The target is a bacterial GTP-binding protein, or possibly one domain of it. Its site combines a largely acidic helical face with neighbouring strands that carry hydrophobic and charged side chains.

Target sequence: MQNKILKIDDINGKVYEIDNWKEKQAPQLKNYFDERIDEIKTLYEDLLDNYKWNKIIYESRIMFQPVVGKKYHLYQNDKGKRFLSLISPSDWNLKKNKMNYIGTFKQDTQQRWNVVELNKNEL

The binder is an antibody Fv, starting from: VH: QVQLVQSGAEVKKPGASVKVSCKASGYIFTDLNINWVRQATGQGLEWMGWISPKLGDTGYAQKFQGRVTMTRNTSISTAYMELSSLRSEDTAVYYCARVQVRADSYRVNYWGQGTTVTVSS VL: QSVLTQPPSVSAAPGQKVTISCSGSSSNIGAYLVSWYQQLPGTAPKLLIYDNNKRRSGIPDRFSGSKSGTSATLGITGLQTGDEADYYCGTGDASQSFAIVFGGGTKLTVL

Predicted complex (target, then binder):
Amino acid sequence: MQNKILKIDDINGKVYEIDNWKEKQAPQLKNYFDERIDEIKTLYEDLLDNYKWNKIIYESRIMFQPVVGKKYHLYQNDKGKRFLSLISPSDWNLKKNKMNYIGTFKQDTQQRWNVVELNKNEL
Amino acid sequence: QVQLVQSGAEVKKPGASVKVSCKASGYIFTDLNINWVRQATGQGLEWMGWISPKLGDTGYAQKFQGRVTMTRNTSISTAYMELSSLRSEDTAVYYCARVQVRADSYRVNYWGQGTTVTVSS
Amino acid sequence: QSVLTQPPSVSAAPGQKVTISCSGSSSNIGAYLVSWYQQLPGTAPKLLIYDNNKRRSGIPDRFSGSKSGTSATLGITGLQTGDEADYYCGTGDASQSFAIVFGGGTKLTVL
Repeated sequence: MQNKILKIDDINGKVYEIDNWKEKQAPQLKNYFDERIDEIKTLYEDLLDNYKWNKIIYESRIMFQPVVGKKYHLYQNDKGKRFLSLISPSDWNLKKNKMNYIGTFKQDTQQRWNVVELNKNEL
Repeated sequence: QVQLVQSGAEVKKPGASVKVSCKASGYIFTDLNINWVRQATGQGLEWMGWISPKLGDTGYAQKFQGRVTMTRNTSISTAYMELSSLRSEDTAVYYCARVQVRADSYRVNYWGQGTTVTVSS
Repeated sequence: QSVLTQPPSVSAAPGQKVTISCSGSSSNIGAYLVSWYQQLPGTAPKLLIYDNNKRRSGIPDRFSGSKSGTSATLGITGLQTGDEADYYCGTGDASQSFAIVFGGGTKLTVL
């Protein structure tokens, strides 16, 4: 799937043009655009993060039909293959099984995976 | 324009409960977490907990576990914080705040105007 | 008692610079990116710096942030009387998912 989301650099470039604006001429208008650009950056970063995790999970091995709202745990084995499991990281020996815990996720009603917990050593 | 508009000031007696509302606008309410933070007069910021509006999941600071309940109504884009068994030391300004969550970053990018809760006999 | 330690106050004359420190541990500042919040008198806090050193749009470049190990620093140059405020650092904590910890706040006075 091709990513067609605008690059943040284009948005940052427009922010710099606004920053060159003489504030004393229209300070309330400058503040309005500054706040709107900040929100666009926030939503864009969040969209990219959500896309990243959904891509990772849907590219992973899933041997079951996910239940909406149920927690599933993402692991990566020593060959680099990722898989989703009901078994929590506390319920097995990750070192003995030579795998890394990546995070815990829930699927919503739109089949989007939402982060519940991330292993801070991942990424 | 993102806004978090909170309910008005409350005066409560010790032992009562208070429920503060936080109506969100200007973004998709279910996309970002809402946190509650309080600040007693002349004191610093004290984190109380979070709620995921999409999933309804919550997490509470240990100090408030058992006394706080955070909920939401997604159809009206509103989050709620209820604090029970109020004591005089619960007198504070209570803020709702929108938090962008990333693997290594929790960024509070918008705050409500605050709701003053006074607990006095 | 705040989890993150900040000096209770700092002061300097207009036009000068100050730094505000924020000291934590490996479970918070050592593991998570740091944000800084400005609280003008009688108002809610507002995000000033995020991800250690990135300014919110509209924040002048005389405000800067940095992080080293388990400590973070907010720098303010060219001080103006309008900078008088309380400043808070904030970050995550590895002990609880999505938990936020704040510093105790630093009152900046411009003399």

Binder residues are prefixed HC (heavy chain) or LC (light chain), and unprefixed residues belong to the target. Numbering is sequential along each chain. All structures and effects on binding are computed, not measured.

In the starting model, HC R98, HC R107 and LC R56 form salt bridges with E39, E45 and D38 on the helix. On the strand side, HC K54 pairs with D108 and HC D57 with K106, while LC F98 rests against V116.

With HC K54Y, HC Q100R and HC A103Y in step 1, predicted affinity falls sharply. The mutations replace the lysine that engages D108 and N114, a glutamine hydrogen-bonded to the T42 backbone, and an alanine that grazes L118 and L123. The variant cannot be placed reliably on the target, so its contacts offer no explanation. The starting design remains the parent sequence.

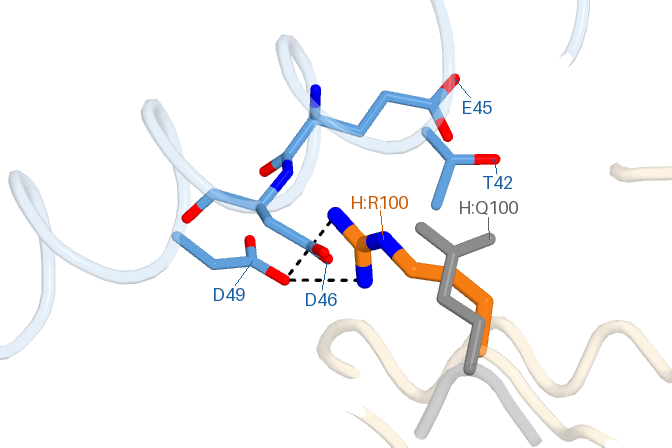
HC Q100R, with the old side chain in gray, the new one in orange, and target residues T42, E45, D46 and D49 in blue. These views use one predicted model apiece and draw its polar contacts as dashes; the text goes by what most predictions agree on, which may be fewer bonds.

With HC L32F and HC N109Q in place in step 2, the binder is predicted to outperform the parent sequence. HC L32 only brushes D46, whereas the phenylalanine lies against T42, L43 and D46. HC Q109, a methylene longer than asparagine, turns a marginal contact with T42 into a hydrogen bond. Greater reach at either position may outweigh the loss of HC V2 packing against E39. Both mutations are kept.

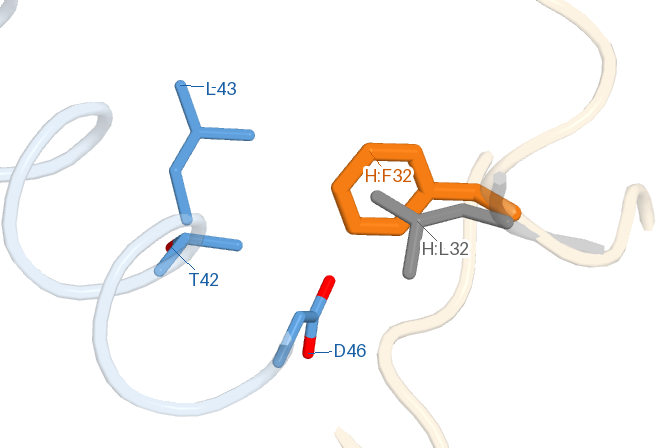
HC L32F beside target T42, L43 and D46.

Step 3 introduces HC Q100Y, LC Y32I and LC R56Y, and of the two sequences, the better predicted binder is the parent. HC Y100 lies along the helix but lacks the glutamine's hydrogen bonds to E45 and D46. LC I32 gives up the tyrosine's contact with K120, and LC Y56 exchanges a salt bridge to D38 for a hydrogen bond. Aromatic packing may be a poor substitute for polar pairing on this acidic face.

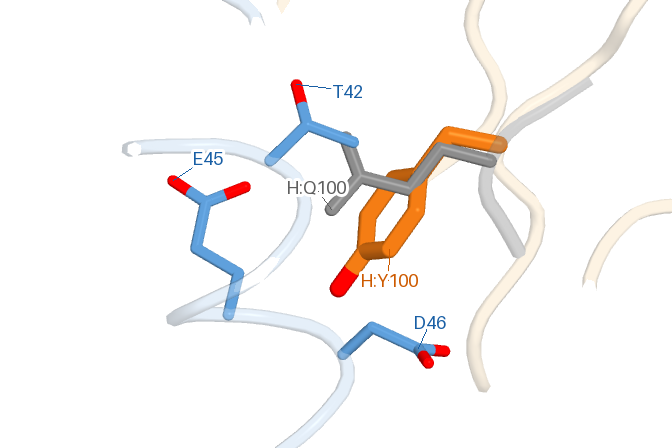
HC Q100Y beside target T42, E45 and D46.

With HC A103I in step 4, modelled affinity rises. The alanine scarcely reaches L118 and K120, while isoleucine packs against L123, plausibly burying more hydrophobic surface. Nearby, HC R102 trades a hydrogen bond to the E45 backbone for a salt bridge with that residue, HC D104 pairs with K120, and HC Q100 loses its bond to D46. The mutation is carried forward.

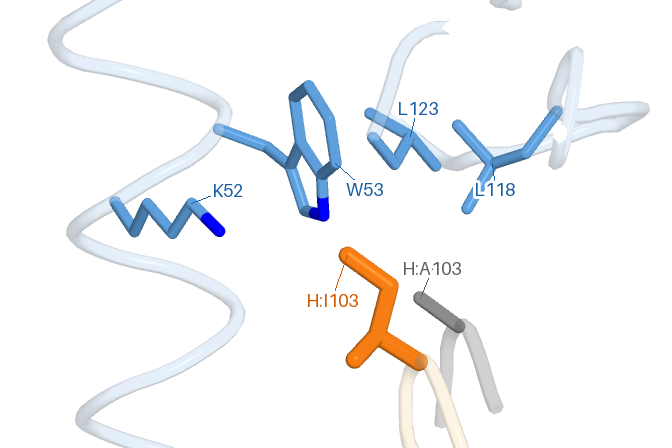
HC A103I among target K52, W53, L118 and L123.

Carrying HC K54V, HC D104Q and LC S57E, the step 5 binder is expected to underperform the parent sequence. The HC mutations remove salt bridges to D108 and K120 and a hydrogen bond to N114. LC E57 gains a salt bridge with K41, but loses the serine's hydrogen bonding to D38 and brings negative charge close to D34. These costs apparently exceed the gains, which include HC D31 pairing with R112.

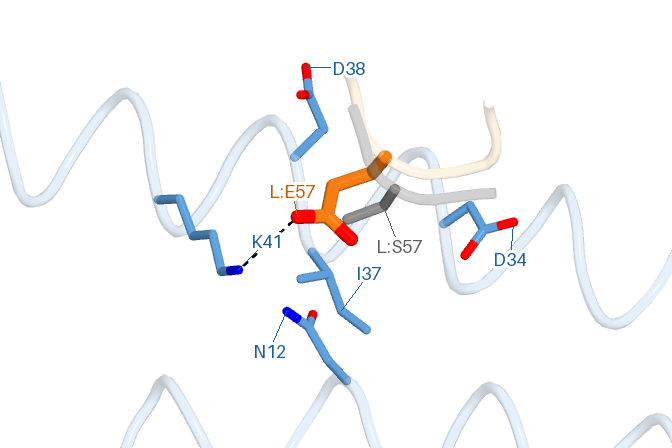
LC S57E near target D34, I37, D38 and K41.

Between the parent sequence and the step 6 variant, with HC D104Y, LC S57N and LC S97K, the better computed binder is the parent. HC Y104 replaces the K120 salt bridge with a bond to its backbone and packing against K120 and L123. LC N57 hydrogen-bonds to D34 but keeps only its backbone bond to D38, and LC K97 touches E117 as the serine does. HC K54 also loses its salt bridge to D108, so reduced charge pairing may contribute.

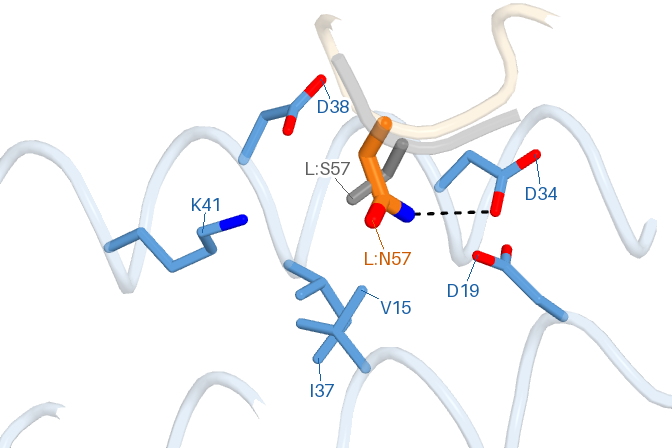
LC S57N near target D34, I37, D38 and K41.

With HC S52N, LC S95R and LC F98L in step 7, predicted affinity rises. HC N52 hydrogen-bonds to the V115 backbone, where serine makes no lasting contact. LC position 95 has no stable contact before or after, and LC L98 gives up most of the phenylalanine's packing against V115 and V116. Elsewhere, HC W50 meets E117, HC L55 meets N114 and HC D57 pairs with K71, while HC D104 loses its K120 salt bridge. A closer fit of CDR-H2 to the strands may explain the gain, although no mutation is isolated. All three enter the parent sequence.

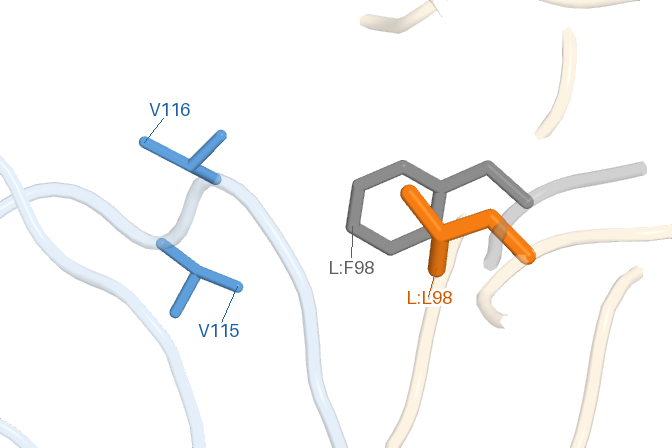
LC F98L beside target V115 and V116.

With LC A31M in place in step 8, the binder underperforms the parent sequence in the prediction. The alanine's backbone hydrogen bond to K120 gives way to simple packing, and HC W50 parts from E117. The larger side chain may keep the loop backbone from approaching K120.

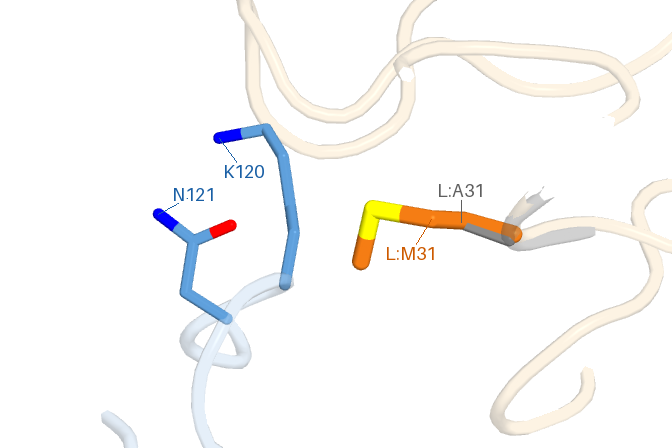
LC A31M beside target K120 and N121.

Of the parent sequence and the HC D104G variant of step 9, the better predicted binder is by far the parent. The aspartate only skims K120 and glycine makes no stable contact, which hardly accounts for so large a drop. Packing is lost at E117, V116 and E39, suggesting that glycine may loosen CDR-H3 and shift the wider interface.

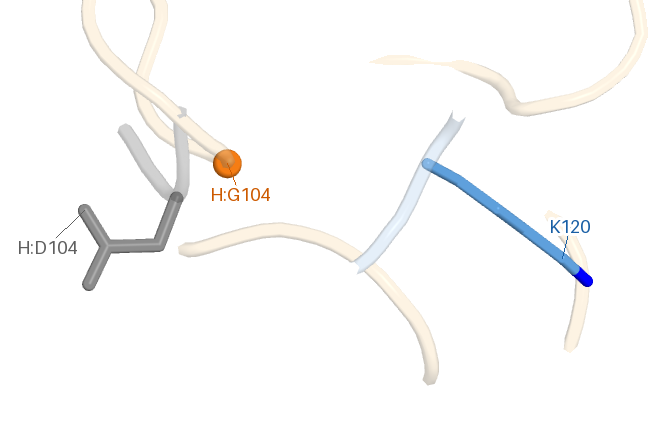
HC D104G near target K120.

With HC L55H, HC V101L and HC R102K in step 10, computed affinity falls steeply. HC H55 keeps the leucine's contact with K106 but not with N114 or V116, and HC L101 loses a faint contact with D49. HC K102 pairs with D46 and D49, whereas arginine pairs with E45 and D49. HC W50 and HC D57 also lose contacts, so disruption on the strand side is a plausible cause, though the mutations cannot be separated.

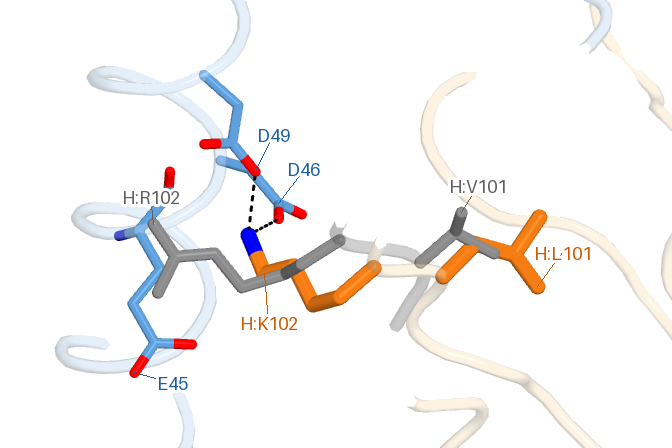
HC R102K and HC V101L beside target E45, D46 and D49.

With HC R107N in step 11, the binder is predicted to fall far short of the parent sequence. The short, neutral asparagine loses the salt bridge to E45, and LC D51 now lies close to that glutamate. The arginine probably both holds E45 and offsets the binder's own nearby negative charge. CDR-H2 contacts with E117, N114 and K71 disappear as well.

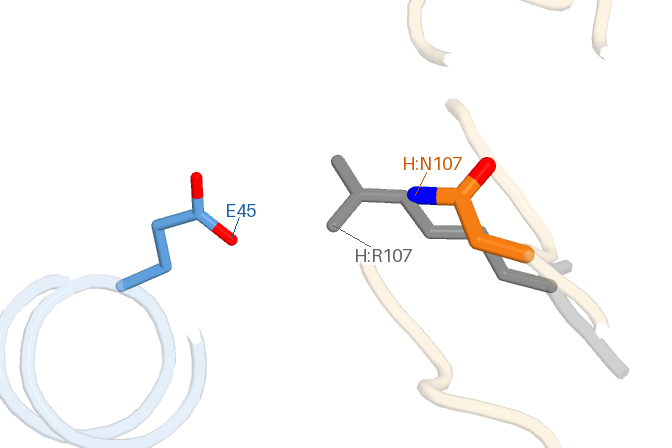
HC R107N near target E45.

Step 12 compares HC R98H with the parent sequence, and the parent is much the better modelled binder. The arginine forms a salt bridge with E39, which a shorter, mostly uncharged histidine is unlikely to reproduce. This remains an inference, because the variant yields no dependable binding geometry.

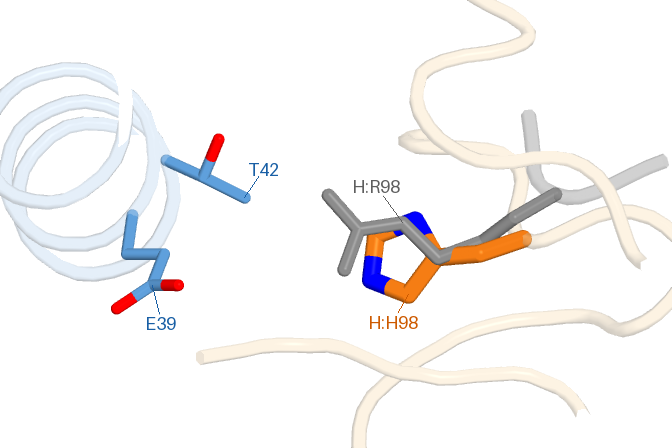
HC R98H near target E39 and T42.

With HC I103P in step 13, expected affinity drops markedly. Isoleucine sits against W53, L118 and L123, and proline retains the leucines but loses W53. Packing at E39, N114 and E117 is also lost. Proline's shorter reach and constrained backbone may both matter.

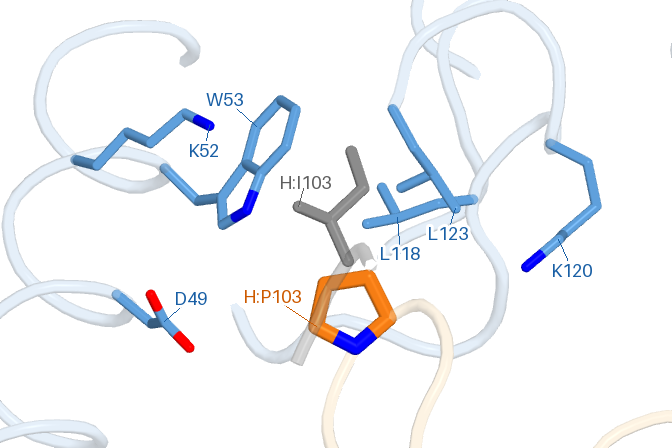
HC I103P among target residues including W53, L118 and L123.

With HC I103V, HC Q109N and LC R95S in place in step 14, the binder is predicted to underperform the parent sequence by a wide margin. HC V103 loses the packing against W53, L118 and L123, merely grazing L118, K120 and E122. HC N109 loses the hydrogen bond to T42, while LC position 95 still makes no stable contact. The shortened HC side chains are the likelier causes, consistent with steps 2 and 4.

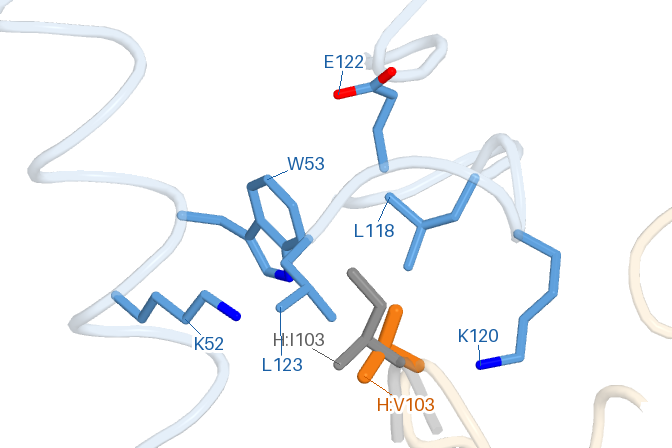
HC I103V among target residues including W53, L118, K120, E122 and L123.

The best design overall comes from step 7 and is predicted to bind far better than the start. It carries HC L32F, HC S52N, HC A103I, HC N109Q, LC S95R and LC F98L.

Final sequence: VH: QVQLVQSGAEVKKPGASVKVSCKASGYIFTDFNINWVRQATGQGLEWMGWINPKLGDTGYAQKFQGRVTMTRNTSISTAYMELSSLRSEDTAVYYCARVQVRIDSYRVQYWGQGTTVTVSS VL: QSVLTQPPSVSAAPGQKVTISCSGSSSNIGAYLVSWYQQLPGTAPKLLIYDNNKRRSGIPDRFSGSKSGTSATLGITGLQTGDEADYYCGTGDARQSLAIVFGGGTKLTVL

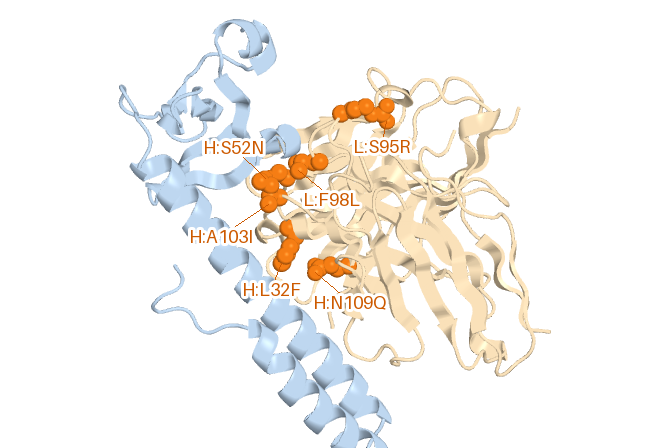
The final complex, with the target in pale blue, the binder in pale orange, and side chains that differ from the start as orange spheres.

Along the acidic helix, the predictions favor positive charges and hydrogen-bond donors: arginines at HC 98, HC 102, HC 107 and LC 56 for D38, E39, E45 and D49, glutamine at HC 100, and serine at LC 57. Around T42 they favor phenylalanine at HC 32 together with glutamine at HC 109. The W53, L118 and L123 patch suits a hydrophobic side chain with isoleucine's reach at HC 103, the only gain traced to a single mutation. The strands are best matched by a close-fitting CDR-H2, with HC N52 bonding to the V115 backbone, HC W50 and HC L55 supplying packing, and HC D57 pairing with K71 and K106.

Single mutations argue against shorter, neutral replacements for HC R98 or HC R107, proline at HC 103, glycine at HC 104 and methionine's bulk at LC 31. Less certainly, because the evidence comes from combined mutations, the predictions disfavor placing an acidic residue beside D34 or trading salt bridges and hydrogen bonds for aromatic packing.